A phenylalanine on a target loop, close to a proline and a leucine, was the most distinctive residue of this site, giving a hydrophobic patch to a surface that also carried several acidic side chains. The target was a SipL SPOCS domain-containing protein, and the binder was a 118-residue nanobody.

Target sequence: MSNPIMLSNTIRMSDNKIKAKDLVLTGKVFFESEDFVLRGVKINFRYDGGKKTDIIDSISYSCVDPLTFNSVTFKVNTTKPVIEQDTIDKATEAIHLNIPIDEAIIKIYKLEFGMVFLSITVPFVKLSEN

Starting nanobody: QVQLVESGGGLVRPGGSLRLSCAASGSTFSSLTMGWYRQAPGKQRELVARIAPRGSTNYADSVKGRFTISRDNAKNAVYLQMNSLKPEDTAVYYCNAIDFGPYLADYWGQGTQVTVSS

Structure prediction before any mutation:
Amino acid sequence: MSNPIMLSNTIRMSDNKIKAKDLVLTGKVFFESEDFVLRGVKINFRYDGGKKTDIIDSISYSCVDPLTFNSVTFKVNTTKPVIEQDTIDKATEAIHLNIPIDEAIIKIYKLEFGMVFLSITVPFVKLSEN
Amino acid sequence: QVQLVESGGGLVRPGGSLRLSCAASGSTFSSLTMGWYRQAPGKQRELVARIAPRGSTNYADSVKGRFTISRDNAKNAVYLQMNSLKPEDTAVYYCNAIDFGPYLADYWGQGTQVTVSS
Repeated sequence: MSNPIMLSNTIRMSDNKIKAKDLVLTGKVFFESEDFVLRGVKINFRYDGGKKTDIIDSISYSCVDPLTFNSVTFKVNTTKPVIEQDTIDKATEAIHLNIPIDEAIIKIYKLEFGMVFLSITVPFVKLSEN
Repeated sequence: QVQLVESGGGLVRPGGSLRLSCAASGSTFSSLTMGWYRQAPGKQRELVARIAPRGSTNYADSVKGRFTISRDNAKNAVYLQMNSLKPEDTAVYYCNAIDFGPYLADYWGQGTQVTVSS
């Protein structure tokens, strides 16, 4: 199975360069597994005119890949988290998520001095059954 | 608290095979990321293979295609099948366990010697 790199249809080539924000990658480029350990959940609110509103824009799931030990955050464009932070805080065992990585959209949103900052969006996440 | 005990090391000729075993006791084995590392004299300890709680695996490039990591949750054991052994595989092999629960804990065995030599 190949590891495809998917380019946005809005990408413009200027001086033989592609802008980082226009590069879209699939989840198979970065991940070999759909199993992640959940560490935290954050509700992202919409901003209007620089002011935070009460409108929920998305939910972010802070995870660790138990195979590579890398930290990774997955964003879902929904208004209700699958689990509350308080439940995570009280857990006595690792909480696992199943992440549909084949459906992940990965964008580079920032490049600074050897650092690549990624935005990873998936259509949903599921709590893994024991 | 997890205790790890390796076995199955020994002396083998190039091209031979060995199967390492690691018995785990203590905590819930099925929730652990298990791994094998190795250290040759004068070298840094390096990852050989890992297996996540749900069975996904990762291998060092130098062993891919020759070594297979597996786990048996009923027996609380992890294994490393080593085929097509080379002299450069000579090292002490260590079993490792990571508990990604709230206290994030890291456990190591005492190691087993593997020597590949004519």

All structures and binding effects here were computed rather than measured, so they may be mistaken. Numbering runs sequentially along each chain, without an antibody scheme.

At the start, the nanobody's CDR1 hydrogen-bonded through Thr33 to the backbone of target Pro66. CDR2 gathered around target Leu67 and reached across to Asp35, His96 and Glu129. In CDR3, Phe100 lay against the target's Val37, Val64, Pro66 and that loop phenylalanine, Phe69. Each design below made replacements in the baseline, meaning the best nanobody up to that point, and was compared with it.

T33D/F100R was predicted to bind far worse, and no reliable complex emerged. In the baseline, Thr33 had bonded to the backbone of target Pro66, while Phe100 had covered the hydrophobic patch. Burying charged groups there would probably cost a good deal of hydration energy, although the two replacements could not be judged separately.

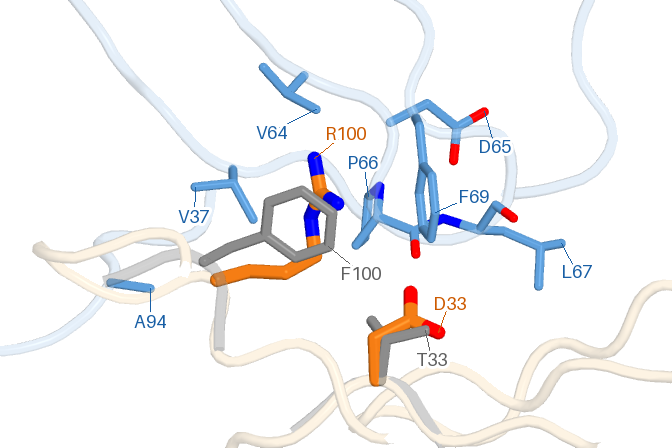
T33D/F100R laid onto the baseline pose near target Val37, Pro66 and Phe69, with old side chains in gray, new ones in orange and target residues in blue. Dashes in these pictures mark polar contacts in a single prediction; the description keeps to bonds found in a majority of the models.

With T33V/G101N, predicted binding was also much worse, and the nanobody's placement was uncertain. Valine has threonine's shape but lacks its hydroxyl, which may have cost the bond to target Pro66. Asparagine added a side chain where the backbone of Gly101 had bonded to target Arg39, so either change could have contributed.

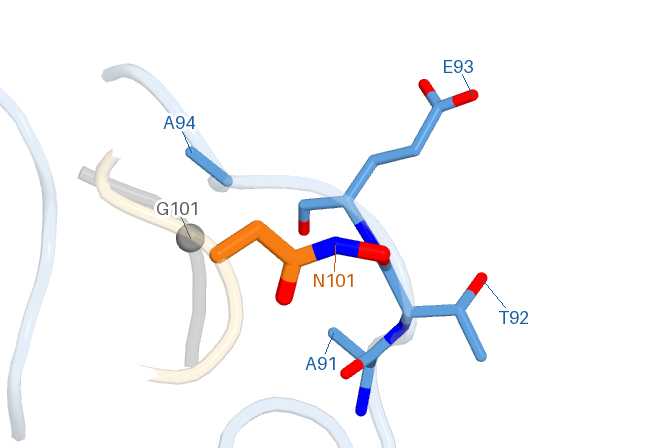
G101N beside target Ala91, Thr92, Glu93 and Ala94.

R54K/I98V was predicted to bind better and became the baseline. Like the arginine before it, Lys54 rested against target Asp35 and bonded to the backbone of Glu129, keeping a positive charge in an acidic neighborhood. Val98, one carbon smaller than isoleucine, still touched target Phe69. Since the contacts were unchanged, they did not explain the gain.

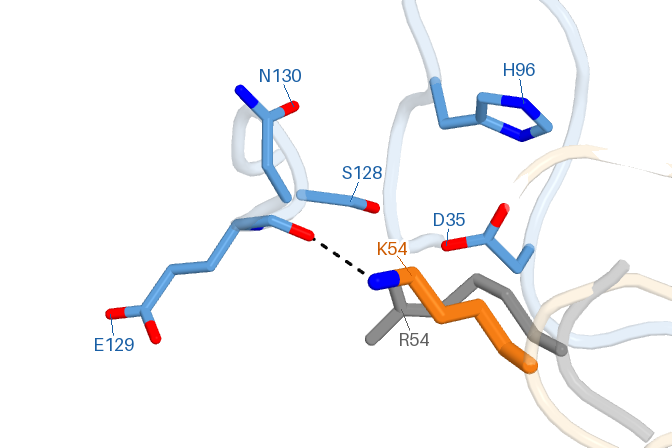
R54K with target Asp35, His96 and Glu129.

For T57V/F100S, the prediction was worse binding. Binder position 57 only grazed target Glu32 and Leu67 with either side chain. Ser100 kept the backbone bond to target Arg39 and the contact with Val37, but no longer reached Pro66 or Phe69, and binder Pro102 came away from target Thr92 and Glu93. A small polar residue probably left the hydrophobic patch poorly covered, despite new contacts elsewhere with target Phe69 and His96.

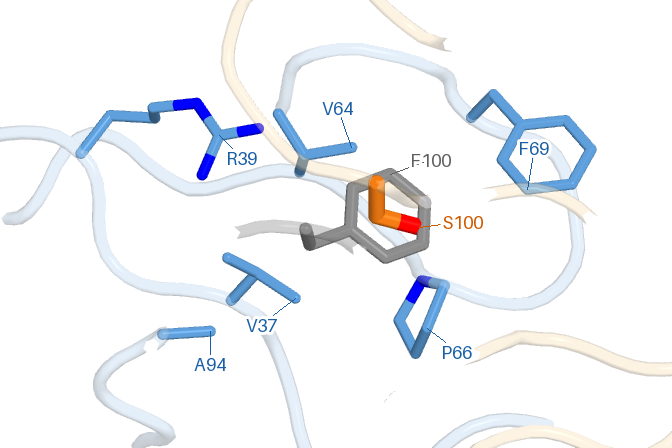
F100S among target Val37, Arg39, Pro66 and Phe69.

R50F/G101L came out far worse in predicted binding, with no dependable pose to inspect. Arg50 had lain against target Leu67 and Phe69 and bonded to the Leu67 backbone. A phenylalanine side chain can pack but cannot donate such a bond, and leucine added bulk near target Arg39. Which change mattered more remained unclear.

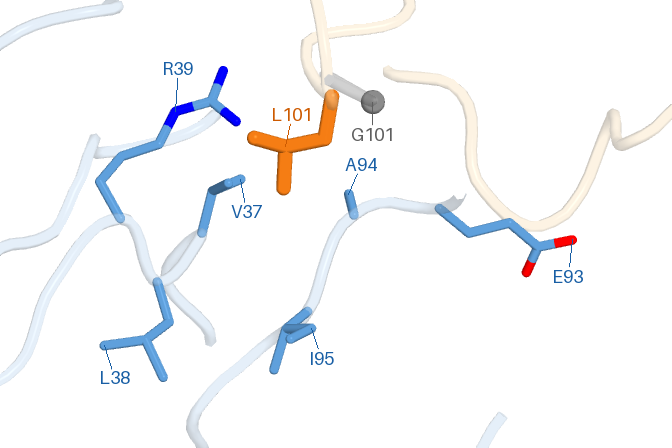
G101L laid onto the baseline pose near target Arg39, Glu93 and Ala94.

The triple replacement K54M/T57F/G101D was expected to bind much worse, and the nanobody could not be placed with confidence. It removed the positive charge beside target Asp35, enlarged a residue at the rim, and put a carboxylate near target Glu93. A poorer charge match with this acidic surface was one plausible cause.

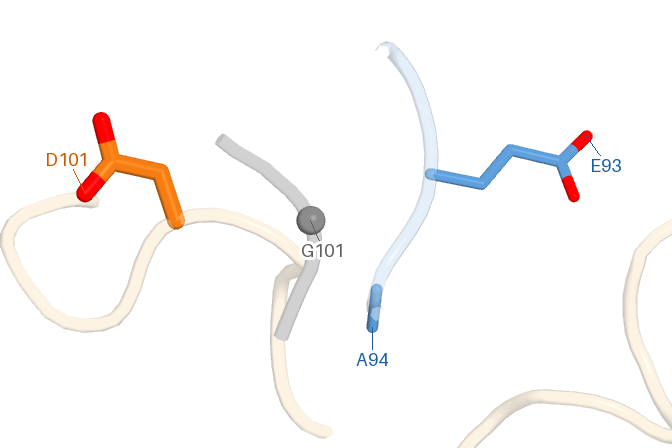
G101D superimposed on the baseline pose beside target Glu93 and Ala94.

Predicted binding was far worse for S56A/F100D, again without a trustworthy complex. Ser56 had touched target Leu67, and Phe100 had contacted target Val37, Pro66 and Phe69. Alanine was the milder change chemically, so the likelier problem was a short, charged aspartate facing nonpolar side chains. That reading fitted the earlier designs containing arginine or serine there.

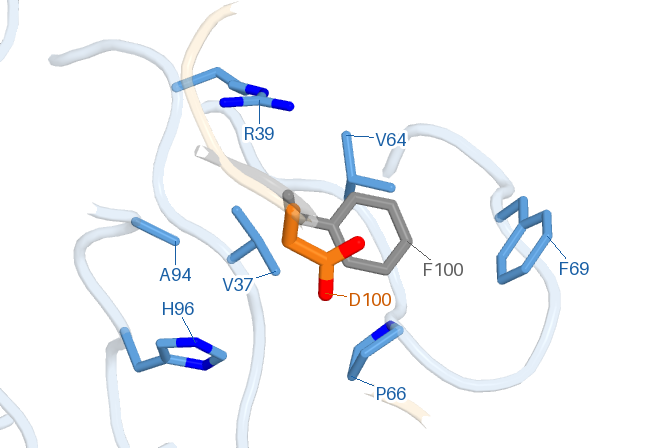
F100D laid onto the baseline pose among target Val37, Val64, Pro66 and Phe69.

I51V/S56T left predicted binding about the same, so the baseline stayed. Binder position 51 hardly reached target Leu67 before or after. Thr56 kept serine's contact with Leu67 and added target Glu32, while binder Thr33 picked up target Phe69. These extra contacts brought no evident benefit.

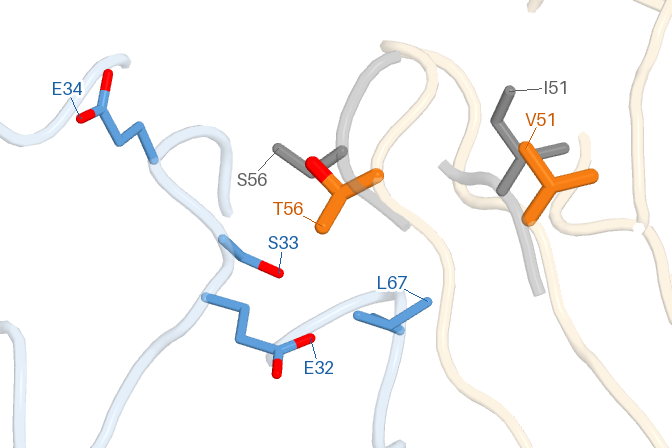
I51V/S56T near target Glu32, Ser33, Glu34 and Leu67.

R50V/F100L was predicted to bind about as well as the baseline and was not carried forward. Val50 still touched target Leu67 but lost arginine's backbone bond and its contact with Phe69. Leu100 preserved the contacts with target Val37, Pro66, Phe69 and Arg39, suggesting that an aromatic ring was unnecessary. Binder Thr33 gained target Phe69, and binder Pro53 and Lys54 gained target His96, so gains and losses may have cancelled.

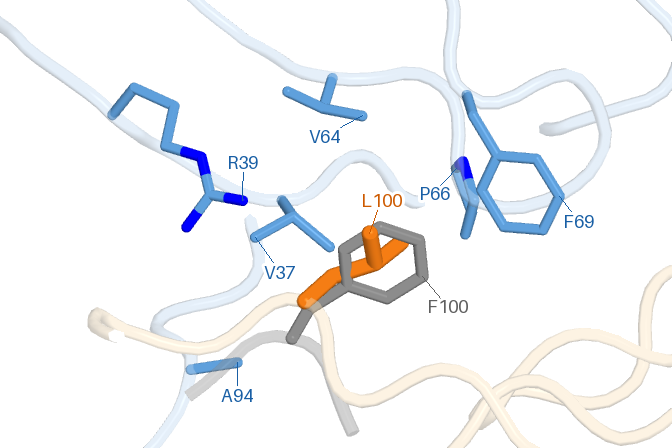
F100L with target Val37, Arg39, Pro66 and Phe69.

S31N/F100L gave better predicted binding, and both replacements joined the baseline. Ser31 had made no lasting contact, whereas the longer Asn31 hydrogen-bonded to the backbone of target Ala94. Leu100 again kept phenylalanine's contacts, and the same additions at target Phe69 and His96 appeared, though binder Pro102 lost target Glu93. The new bond plausibly helped, but leucine with Arg50 still in place may have contributed too.

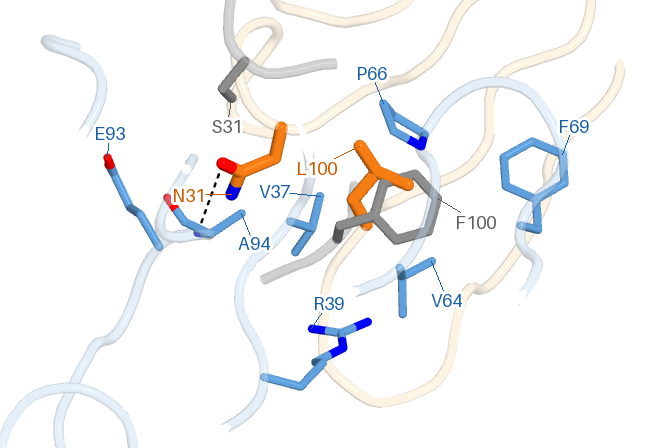
S31N/F100L with target Val37, Pro66, Phe69, Glu93 and Ala94.

Worse binding was predicted for P53I/K54R. Pro53 and Lys54 had both leaned on target His96, which Ile53 only brushed and Arg54 no longer contacted. Binder Ala52 also lost target Leu67. Arg54 kept the bond to target Glu129 and formed a salt bridge with Asp35, and binder Ser56 bonded to target Ser33. Such polar interactions compete with water, and they apparently did not repay the lost packing.

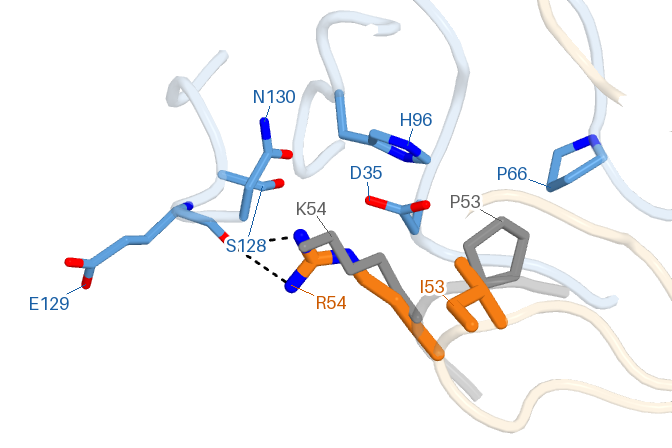
P53I/K54R near target Asp35, His96 and Glu129.

T33L/R50S/K54Q was predicted to bind far worse and yielded no credible docking arrangement. The three original residues had bonded to the target backbone at Pro66, Leu67 and Glu129, respectively. Leucine has no hydroxyl, serine lacks arginine's reach, and glutamine carries no charge to complement target Asp35, so several anchors may have weakened together.

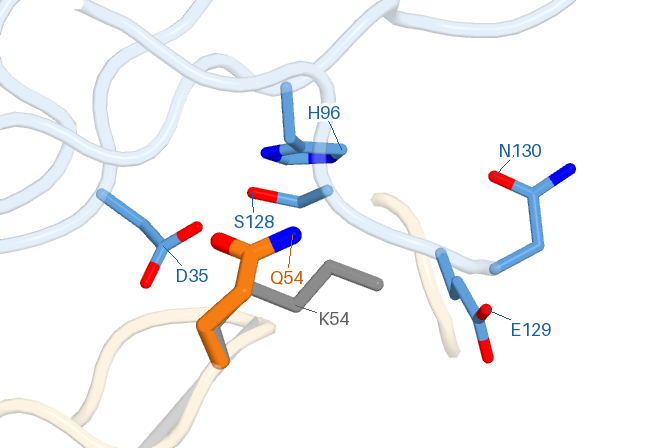
K54Q placed on the baseline pose beside target Asp35, His96 and Glu129.

With I51F/P53L/S56K, computed binding was much worse and the pose was unresolved. Ile51 had only skimmed target Leu67, Pro53 had touched target His96, and Ser56 had contacted target Leu67 while bonding to the Glu34 backbone. All three replacements were larger, so they may have crowded the interface or reshaped CDR2.

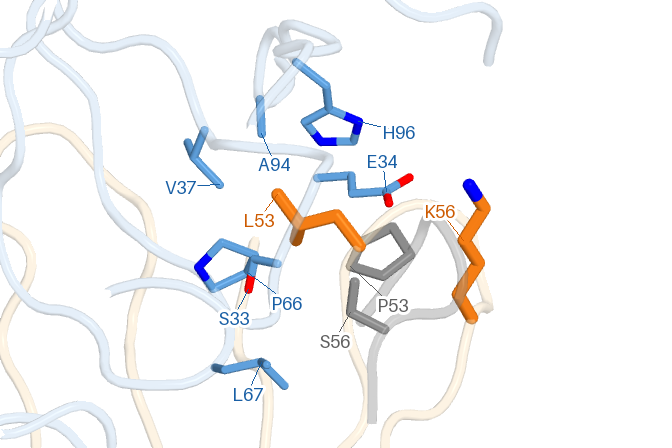
P53L/S56K near target Glu34, Leu67 and His96.

S56D/G101E made little difference to predicted binding and was not kept. Asp56 retained serine's contacts, touched target Ser33 and added a bond to the Asp35 backbone, but its charge sat close to that of target Glu34. Glu101 exchanged glycine's backbone bond to target Arg39 for a salt bridge with it, and also touched Ala94. Repulsion may have offset these gains. Either way, the modelled interface could accommodate a long side chain at binder position 101.

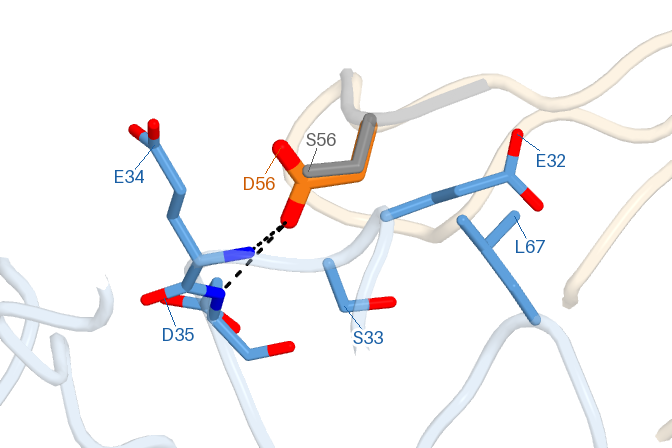
S56D among target Ser33, Glu34, Asp35 and Leu67.

P53N/K54H was expected to bind worse. Asn53 replaced proline's packing against target His96 with a hydrogen bond. His54 bonded to target Asp35 but gave up lysine's contacts with His96 and the Glu129 backbone. Binder Asn58 also lost target Leu67, although CDR3 gained contacts with target Val64 and Glu93. As with P53I/K54R, new polar bonds seemed a poor trade for the fit of proline and lysine.

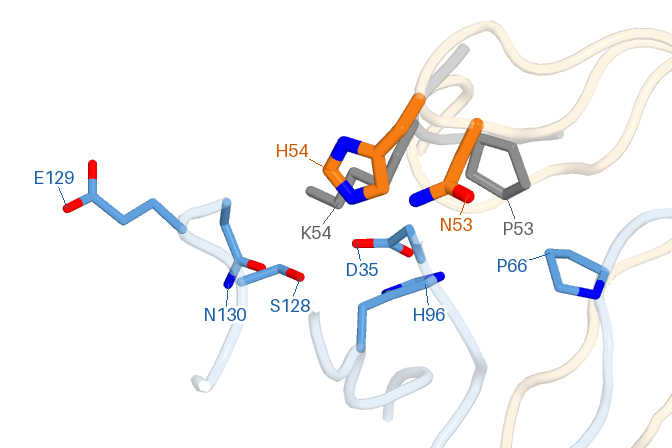
P53N/K54H with target Asp35, His96 and Glu129.

N58L/G101M/A105K was predicted to bind better and became the baseline. Leu58 touched target Leu67 as asparagine had, now pairing two nonpolar side chains. Met101 lost glycine's backbone bond to target Arg39 but lay along Glu93 and Ala94. Binder Leu104 gained target Phe69, while Leu100 lost target Pro66. Neither alanine nor lysine at binder position 105 made a persistent contact, though the added charge may have suited the acidic site. No single replacement could be given the credit.

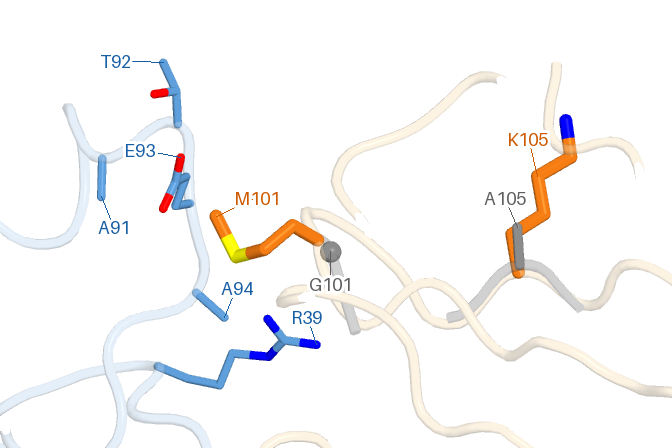
G101M/A105K with target Arg39, Thr92, Glu93 and Ala94.

That design, S31N/R54K/N58L/I98V/F100L/G101M/A105K relative to the start, was the best overall. It was predicted to bind far better than the starting nanobody, and its interface was modelled with confidence.

Final nanobody: QVQLVESGGGLVRPGGSLRLSCAASGSTFSNLTMGWYRQAPGKQRELVARIAPKGSTLYADSVKGRFTISRDNAKNAVYLQMNSLKPEDTAVYYCNAVDLMPYLKDYWGQGTQVTVSS

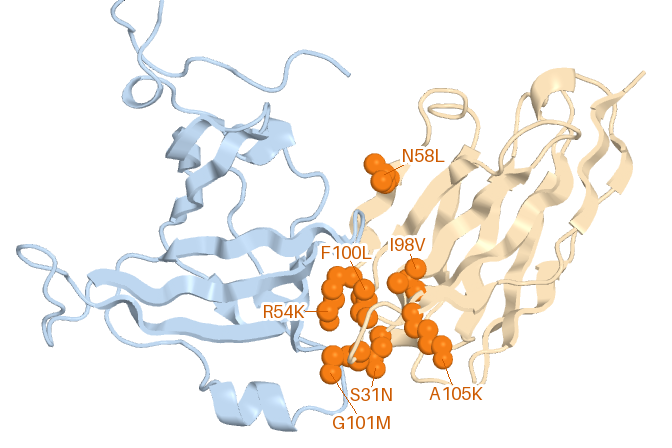
The whole final complex, with the target in pale blue, the nanobody in pale orange and side chains that differ from the start as orange spheres.

Taken together, the predictions favored nonpolar cover for the target's Val37, Leu67 and Phe69. Binder position 100 was best served by a sizeable hydrophobic residue, leucine or phenylalanine, supported in the final design by Ala52, Leu58, Val98 and Leu104. Around that patch, binder Asn31, Thr33, Arg50 and Lys54 hydrogen-bonded to the target backbone, although valine at 50 was tolerated alongside Leu100. Proline at 53 with lysine at 54 was the preferred pair facing target His96 and Asp35, and binder position 101 had room for a long, flexible side chain such as methionine.

The predictions disfavored designs that put a small polar or charged residue at binder position 100, replaced Thr33, enlarged several CDR2 residues at once, or traded packing on target His96 for extra polar bonds. Because every design combined replacements, these preferences were firmer as recurring patterns than as verdicts on any single side chain.